User: The target is a rubrerythrin diiron-binding domain-containing protein from a Candidatus Woesearchaeota archaeon, and the binder is a nanobody.

Target: MKDITILKKVVAQELAAEKRYAEQVSMMCDGEVKEILAELKDEENRHKRECTVILKASDSKFNSDEFDKLIDMELNTLLCSSLPEMISFIELDIEREMEAAKLYEGYAEELHDEKLSNMLTNFMEDEKDHVEKLHAVLNKLKG

Starting design: DVQLVESGGGLVQPGGSLRLSCAASESIASIIYMAWYRQGPGEQRELVAVIDNGGITSYADSVKGRFTISRDNAKNMVYLLMSNLRPEDTAVYYCNRGRSNPWGQGTQVTVSS

Computed backbone of the complex, before any changes:
């Protein structure tokens, strides 16, 4: 019961992260930055799917429809982010990834199932790796 | 497309405060990024502040510590609280959802020197 509640919080967190990266990808014209953000979007999608698979198997009442949807990349034409906007987005992303890593570390300590705890520890490590990638992007953008 | 209408501008003395409002025609709860921009006389439009749908914010260096962006999803409003205003803050201020066309008419802020 407690572990299922934690997993539902994680999947909501991952869906939100996936949507944020998808939105940014749609606004990026720098090919290298766009590719990095798309990679991060896909990794958050993977985290989300790992959780929904477990939730579907463990909770017959879990409605996965919102989480199974493919997140559409909306190409709103040619409105590329300016350099200051890109910097702001990457700064927001770093903050969000650091918050997620801290959150998942705490959840991993609270989980009773060792496999789930290990999964969240791996997610936490992935989020820390994302922070490193985002800092590299930020350094490139700031020169 | 969400329609955004800016208001709350005016003439203010240096050191003064103003609160700008941005009214959205549709729910903004699902709009991930909302932002304020400004365009001074003879200048390019520049980013002022960004807020995501969870409330994390980022500010241009020139306004950090003086301006606060916020959003009220229930009222479909985005706000910019401007404090300790300076003559260089004089500009037309625009609200937007991360560089989406079209832009609104904006609201004029004039800080008299």
């Amino acid at each position: 019961m407690k572990d299922i509640t934690i997993l539902k919080k994680v999947v909501a967190q991952e869906l939100a992260a996936e949507k944020r990266y998808a939105e940014q990808v749609s606004m990026m014209c720098d090919g290298e930055v766009k590719e990095i953000l798309a990679e991060l979007k896909d990794e958050e999608n993977r985290h989300k799917r790992e959780c929904t698979v477990i939730l579907k198997a463990s909770d017959s009442k879990f409605n996965s429809d919102e989480f199974d949807k493919l997140i559409d990349m909306e190409l709103n034409t040619l409105l590329c982010s300016s350099l200051p906007e890109m910097i702001s987005f990457i700064e927001l992303d770093i903050e969000r990834e650091m918050e997620a890593a801290k959150l998942y570390e705490g959840y991993a300590e609270e989980l009773h199932d060792e496999k789930l705890s290990n999964m969240l520890t791996n997610f936490m490590e992935d989020e820390k790796d994302h922070v490193e990638k985002l800092h590299a992007v930020l350094n490139k953008l700031k020169g | 497309d969400v329609q955004l209408v800016e208001s709350g501008g005016g003439l203010v003395q240096p050191g003064g405060s103003l609160r700008l409002s941005c009214a959205a025609s549709e729910s903004i709860a699902s709009i991930i990024y909302m932002a304020w921009y400004r365009q001074g006389p003879g200048e390019q439009r520049e980013l002022v502040a960004v807020i995501d749908n969870g409330g994390i914010t980022s500010y241009a260096d020139s306004v950090k510590g003086r301006f606060t962006i916020s959003r009220d999803n229930a009222k479909n409003m985005v706000y910019l609280l401007m404090s300790n205003l300076r003559p260089e803050d004089t500009a037309v201020y625009y609200c937007n959802r991360g560089r989406s066309n079209p832009w609104g008419q904006g609201t004029q802020v004039t800080v008299s020197s």

How does this design sit on the target?

Expert: The structures and binding effects described here all come from computational prediction, not from laboratory measurement. Numbering is sequential along each chain and follows no antibody scheme.

The nanobody covers a mostly helical surface. In CDR1, its Ile32 rests on target Lys19 and Arg20, and its Tyr33 lies among target Glu23, Gln24, Met27, Phe89 and Leu92. CDR2 meets the target helix from Ser88 to Arg96. Framework residues Tyr37 and Leu47 touch target Glu85, while CDR3's Arg97 and Arg99 form salt bridges with target Glu23 and Glu85, respectively.

Each trial makes a substitution in the template, meaning the best design so far, and is compared with it.

User: What does p.Tyr33Ser do? Besides packing, the tyrosine hydrogen-bonds to target Gln24.

Expert: It ranks far worse, and no reliable binding arrangement is predicted. Serine keeps a hydroxyl but is probably too short to fill the space the ring occupies.

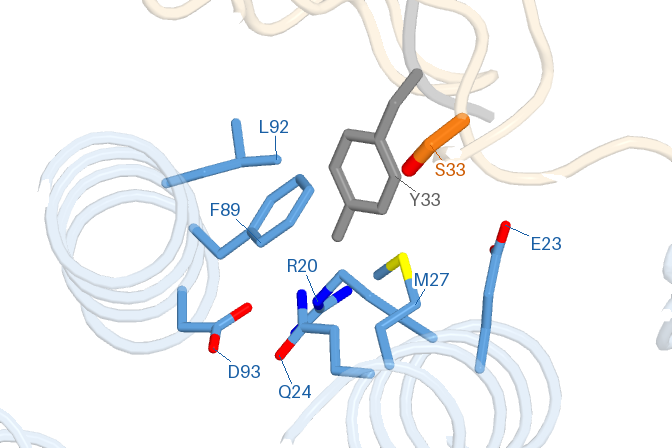
Binder p.Tyr33Ser, with the old side chain gray, the new one orange, and target residues including Gln24, Met27 and Phe89 blue. Throughout, dashed lines are the polar contacts of just the one model drawn; a bond that most other predictions lack is treated as absent in the text.

User: Binder Ser58 hydrogen-bonds to target Ser88 and Glu91 and touches Leu92. What about p.Ser58Arg?

Expert: This ranks far worse too, leaving the nanobody's placement uncertain. A long arginine may be hard to accommodate where serine sits close to the helix.

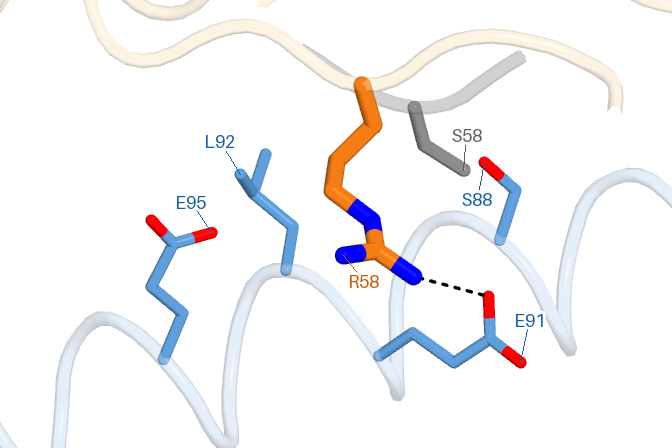
Binder p.Ser58Arg with target Ser88, Glu91, Leu92 and Glu95.

User: And p.Asn53Asp, in CDR2, where the asparagine has no consistent target contact?

Expert: The design ranks better and becomes the template. Binder Asp53 forms a salt bridge with target Arg20. Since aspartate is nearly the same shape as asparagine, the added negative charge is the likely benefit.

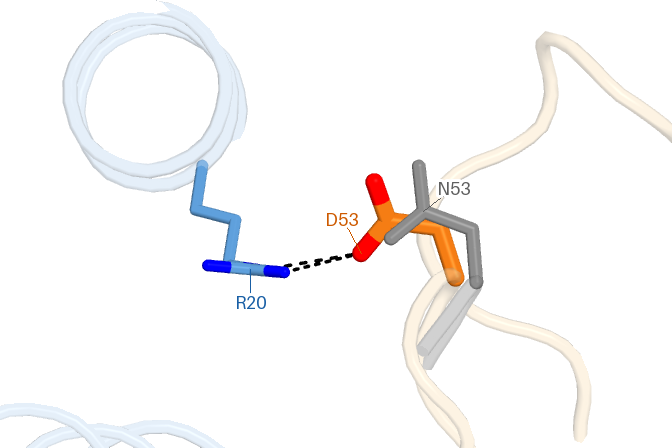
Binder p.Asn53Asp with target Arg20.

User: Nearby, binder Gly55 only grazes target Arg96. How does p.Gly55Trp fare?

Expert: It ranks worse. For all its size, tryptophan also just grazes that arginine, so the contacts do not explain the drop. The loop may need glycine's backbone freedom.

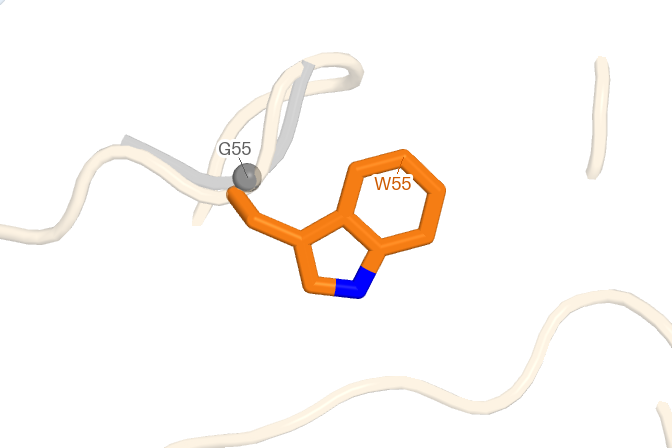
Binder p.Gly55Trp, with no target residue close enough to be drawn.

User: In this template, binder Arg99 lies against target Glu23 and Met27. What happens with p.Arg99Lys?

Expert: The ranking is about the same, and the template keeps arginine. Lysine touches only the methionine, but another long, positive side chain appears to be an adequate stand-in.

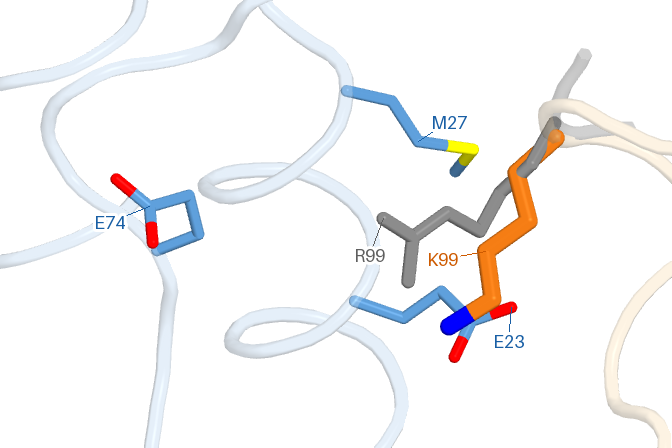
Binder p.Arg99Lys with target Glu23, Met27 and Glu74.

User: Binder Tyr33 still bonds to target Gln24 and contacts Met27, Phe89 and Leu92. What about p.Tyr33Thr?

Expert: That ranks far worse, with no dependable model of the complex. Threonine has a methyl group that serine lacks, but presumably still cannot span this patch.

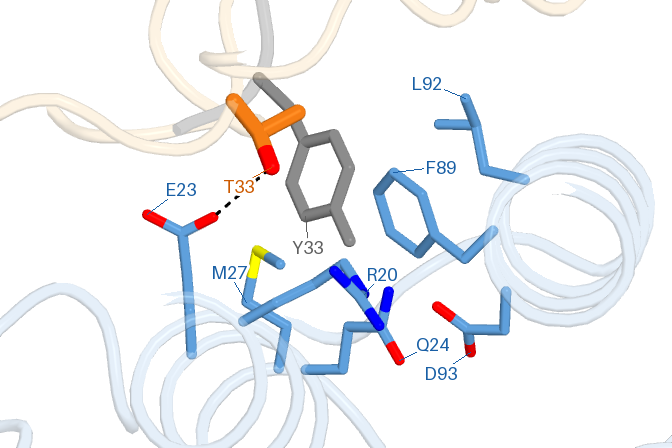
Binder p.Tyr33Thr with target residues including Gln24, Met27, Phe89 and Leu92.

User: How does p.Ser58Arg do on the template carrying Asp53? Here the serine hydrogen-bonds to target Ser88 and touches Leu92.

Expert: It ranks worse. Arginine lies along target Glu91 and Leu92, hydrogen-bonds to the Glu91 backbone and forms a salt bridge with Glu95. Binder Arg97 also gains a bridge to target Glu23. These additions apparently fail to make up for serine's close fit and hydrogen bond, so more contacts need not mean a better design.

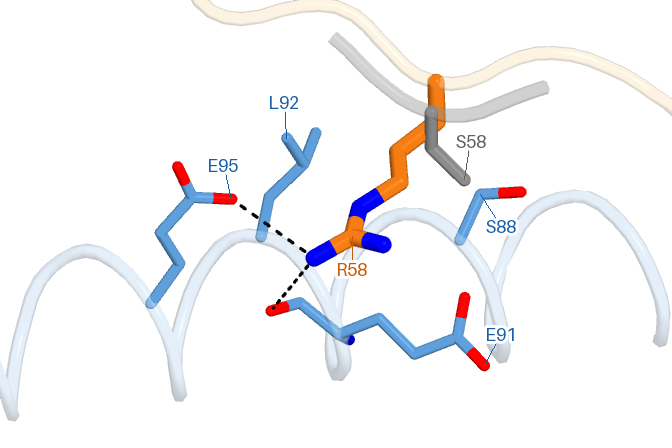
Binder p.Ser58Arg beside target Ser88, Glu91, Leu92 and Glu95.

User: What of p.Tyr33Met, replacing the ring that sits among target Glu23, Gln24, Met27, Phe89 and Leu92?

Expert: The result ranks far worse, and the nanobody cannot be placed with confidence. Methionine is hydrophobic and fairly long, which suggests that those properties cannot replace a flat, rigid ring.

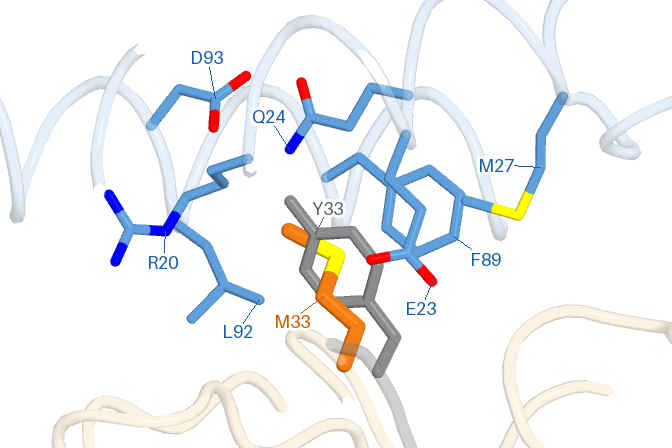
Binder p.Tyr33Met with target residues including Glu23, Gln24, Met27 and Phe89.

User: And p.Ser58Gly, at the serine that meets target Ser88 and Leu92?

Expert: Glycine ranks worse. It loses the hydrogen bond and scarcely reaches target Leu92, although binder Arg97 gains a salt bridge to target Glu23. Taken with the arginine trials, this points to a preference for a small, polar side chain.

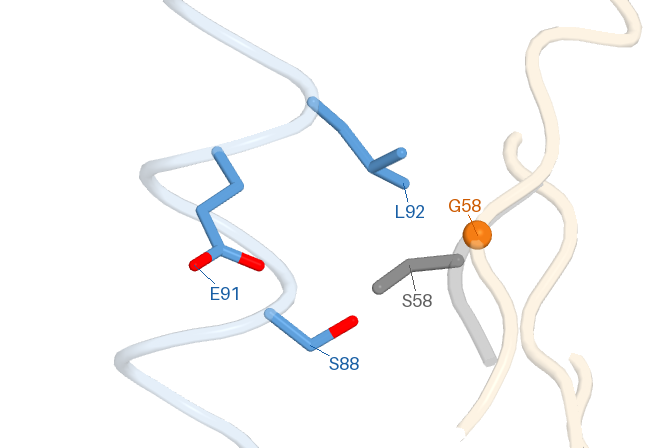
Binder p.Ser58Gly with target Ser88, Glu91 and Leu92.

User: Ile56 in CDR2 rests against target Leu92, Glu95 and Arg96. What does p.Ile56Lys do?

Expert: It ranks better, so Lys56 joins Asp53 in the template. Lysine keeps the packing against target Glu95 and Arg96 and adds salt bridges to Glu95 and Glu99. That charge pairing probably outweighs the lost packing, which includes binder Ile32 on target Lys19 and binder Tyr33 on target Leu92.

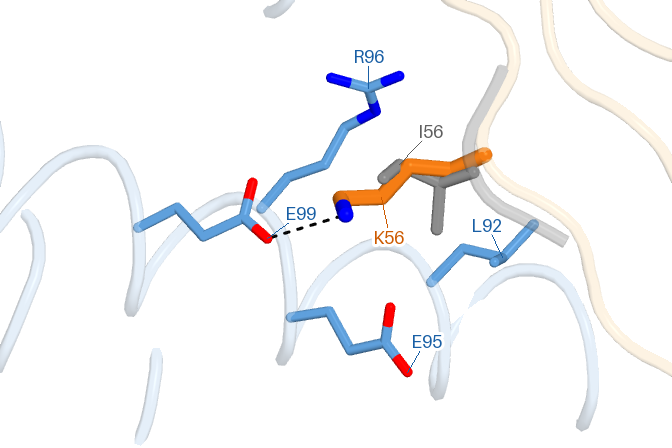
Binder p.Ile56Lys with target Leu92, Glu95, Arg96 and Glu99.

User: Binder Tyr33 now touches target Glu23, Gln24 and Phe89, keeping its hydrogen bond to Gln24. How about p.Tyr33Phe?

Expert: This ranks worse. Phenylalanine contacts target Arg20, Gln24, Phe89 and Leu92 but cannot make the hydrogen bond. Gains elsewhere, including a salt bridge from binder Asp53 to target Arg96, do not compensate. The drop is milder than with the non-aromatic replacements, suggesting that the ring holds the arrangement together and the hydroxyl adds to it.

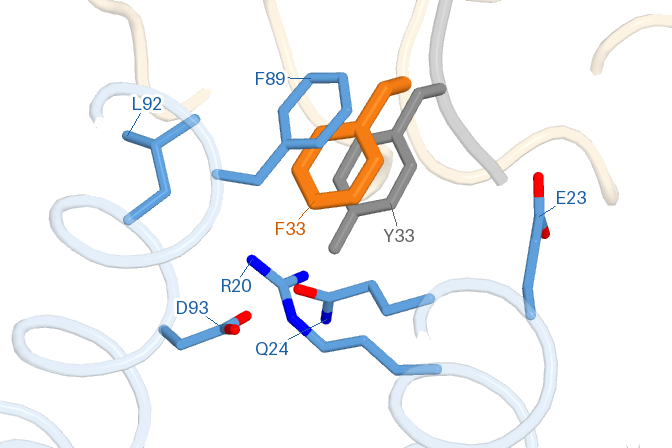
Binder p.Tyr33Phe with target residues including Arg20, Gln24, Phe89 and Leu92.

User: In CDR3, Gly98 makes only glancing contact with target Glu85. What follows from p.Gly98Phe?

Expert: The design ranks better, and Phe98 is carried forward. Its ring packs against target Met27, Glu85 and Phe89, probably covering hydrophobic surface that glycine leaves open. Other contacts shift: binder Ile32 regains target Lys19, and binder Tyr33 trades packing on target Gln24 for Leu92.

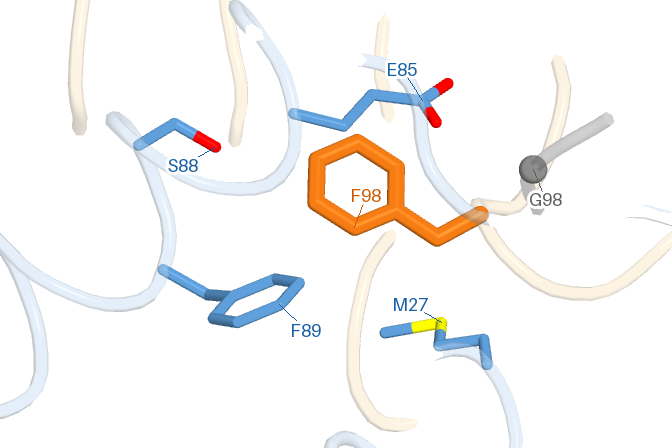
Binder p.Gly98Phe with target Met27, Glu85, Ser88 and Phe89.

User: Next to it, binder Arg99 now forms a salt bridge with target Glu23. What about p.Arg99Leu?

Expert: Leucine ranks worse. It touches target Glu23 and Met27, but the salt bridge disappears, as does the one from binder Arg97 to the same glutamate. Given lysine's even result on an earlier template, positive charge seems to matter here.

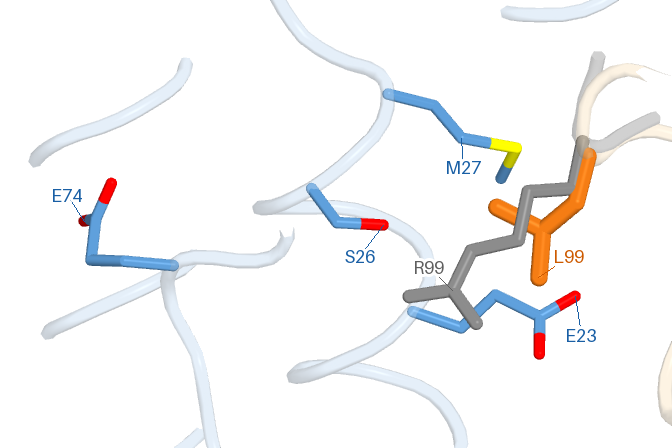
Binder p.Arg99Leu with target Glu23, Ser26, Met27 and Glu74.

User: Asp52 in CDR2 pairs with target Arg96. How does p.Asp52Tyr fare?

Expert: It ranks far worse, and no trustworthy binding arrangement emerges. The substitution removes a salt bridge and adds bulk, and either could be responsible.

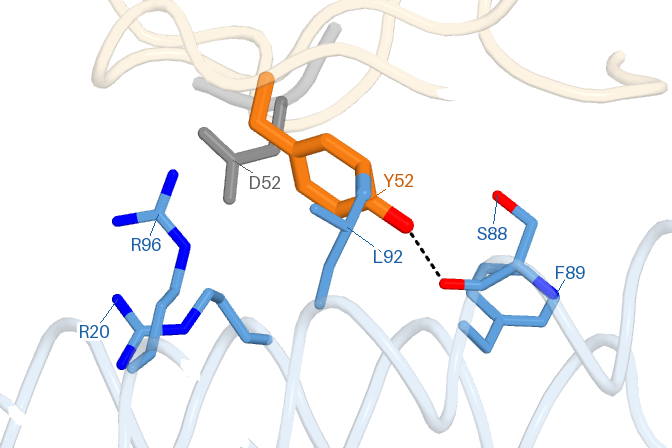
Binder p.Asp52Tyr with target residues including Arg20, Leu92 and Arg96.

User: What does p.Phe98His do, at the ring lying on target Met27, Glu85 and Phe89?

Expert: The design ranks worse. Histidine keeps target Met27 and Phe89 but loses Glu85, and binder Arg97 loses its bridge to target Glu23. A smaller, more polar ring is probably a poorer match for this largely hydrophobic patch.

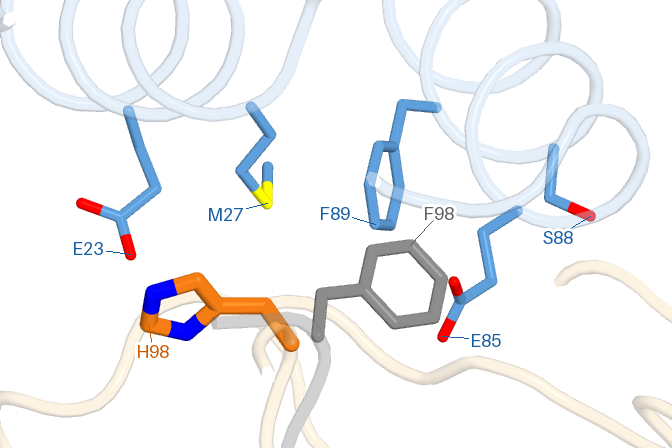
Binder p.Phe98His with target residues including Met27, Glu85 and Phe89.

User: Thr57 in CDR2 just brushes target Leu92. What happens with p.Thr57Val?

Expert: The ranking is essentially unchanged, and threonine stays. Valine has a similar shape and makes the same marginal contact, so the hydroxyl seems to contribute little.

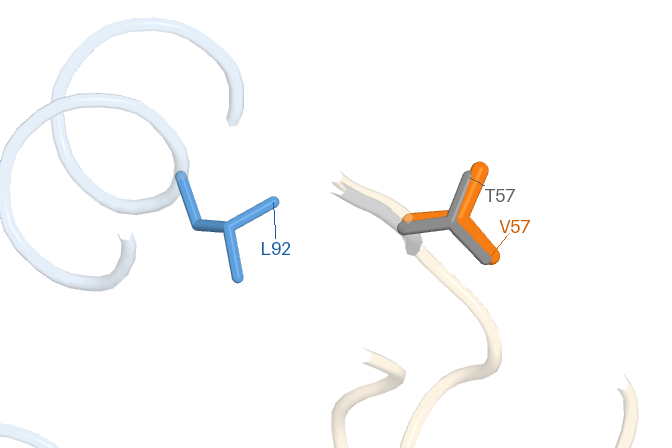
Binder p.Thr57Val with target Leu92.

User: And p.Phe98Trp, again replacing the ring against target Met27, Glu85 and Phe89?

Expert: Tryptophan ranks worse. It touches the same residues, but binder Tyr33 loses target Met27, binder Lys56 loses its packing on target Glu95, and binder Arg97 loses its bridge to target Glu23. The larger ring may nudge the rest of the interface out of place.

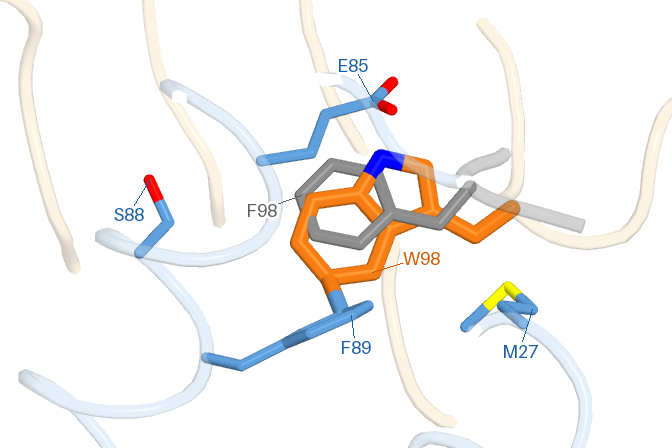
Binder p.Phe98Trp with target Met27, Glu85, Ser88 and Phe89.

User: Binder Lys56 lies along target Glu95 and Arg96 and pairs with Glu99. What about p.Lys56Arg?

Expert: It ranks worse. Arginine preserves those contacts but brings its positive charge close to target Arg20, and binder Asp52 and Arg97 lose their salt bridges. Repulsion and the broader charged tip may explain why it does not match lysine.

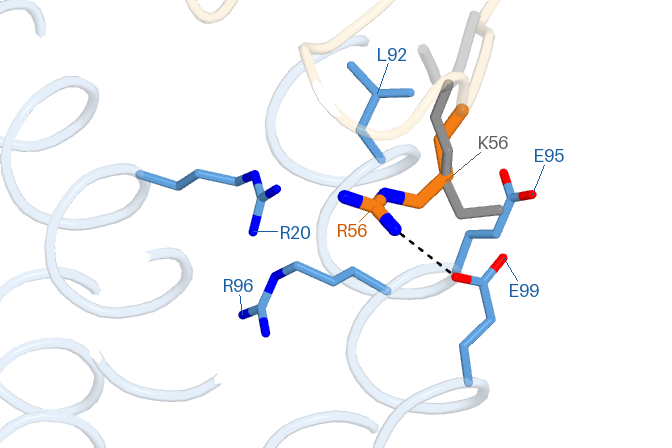
Binder p.Lys56Arg with target residues including Arg20, Glu95, Arg96 and Glu99.

User: Which design is best overall?

Expert: The template carrying p.Asn53Asp, p.Ile56Lys and p.Gly98Phe. It ranks far better than the starting design, and its interface is predicted with confidence.

Final design: DVQLVESGGGLVQPGGSLRLSCAASESIASIIYMAWYRQGPGEQRELVAVIDDGGKTSYADSVKGRFTISRDNAKNMVYLLMSNLRPEDTAVYYCNRFRSNPWGQGTQVTVSS

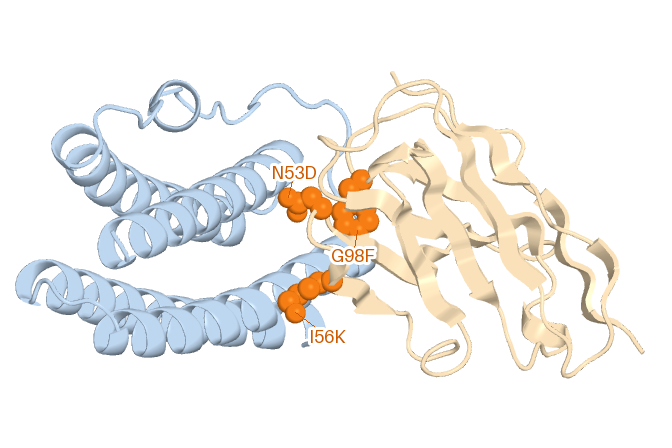
The whole final complex, with the target pale blue, the binder pale orange and the side chains that differ from the start as orange spheres.

User: What does this target want from a binder?

Expert: The predictions favor aromatic packing surrounded by matched charges. Binder Tyr33 and Phe98 share the patch around target Met27 and Phe89. Position 33 does best with both a ring and a hydroxyl for target Gln24, while position 98 prefers phenylalanine to glycine, histidine or tryptophan.

Around them, the predictions favor acidic binder residues at 52 and 53, facing target Arg96 and Arg20, lysine at 56 reaching target Glu99, and a positive side chain at 99 near target Glu23. Small, polar serine suits binder position 58. Binder Arg97 also pairs with target Glu23, and framework Tyr37 and Leu47 meet target Glu85, though no trial tests those positions.

The changes predicted to cost most are removing the ring at binder position 33 and replacing binder Asp52 with tyrosine, along with arginine at 58 in the starting design. Arginine at 56, tryptophan at 55, glycine at 58 and leucine at 99 are also disfavored. Even a similar side chain that keeps its own contacts can disturb others, so each substitution is best judged across the whole interface.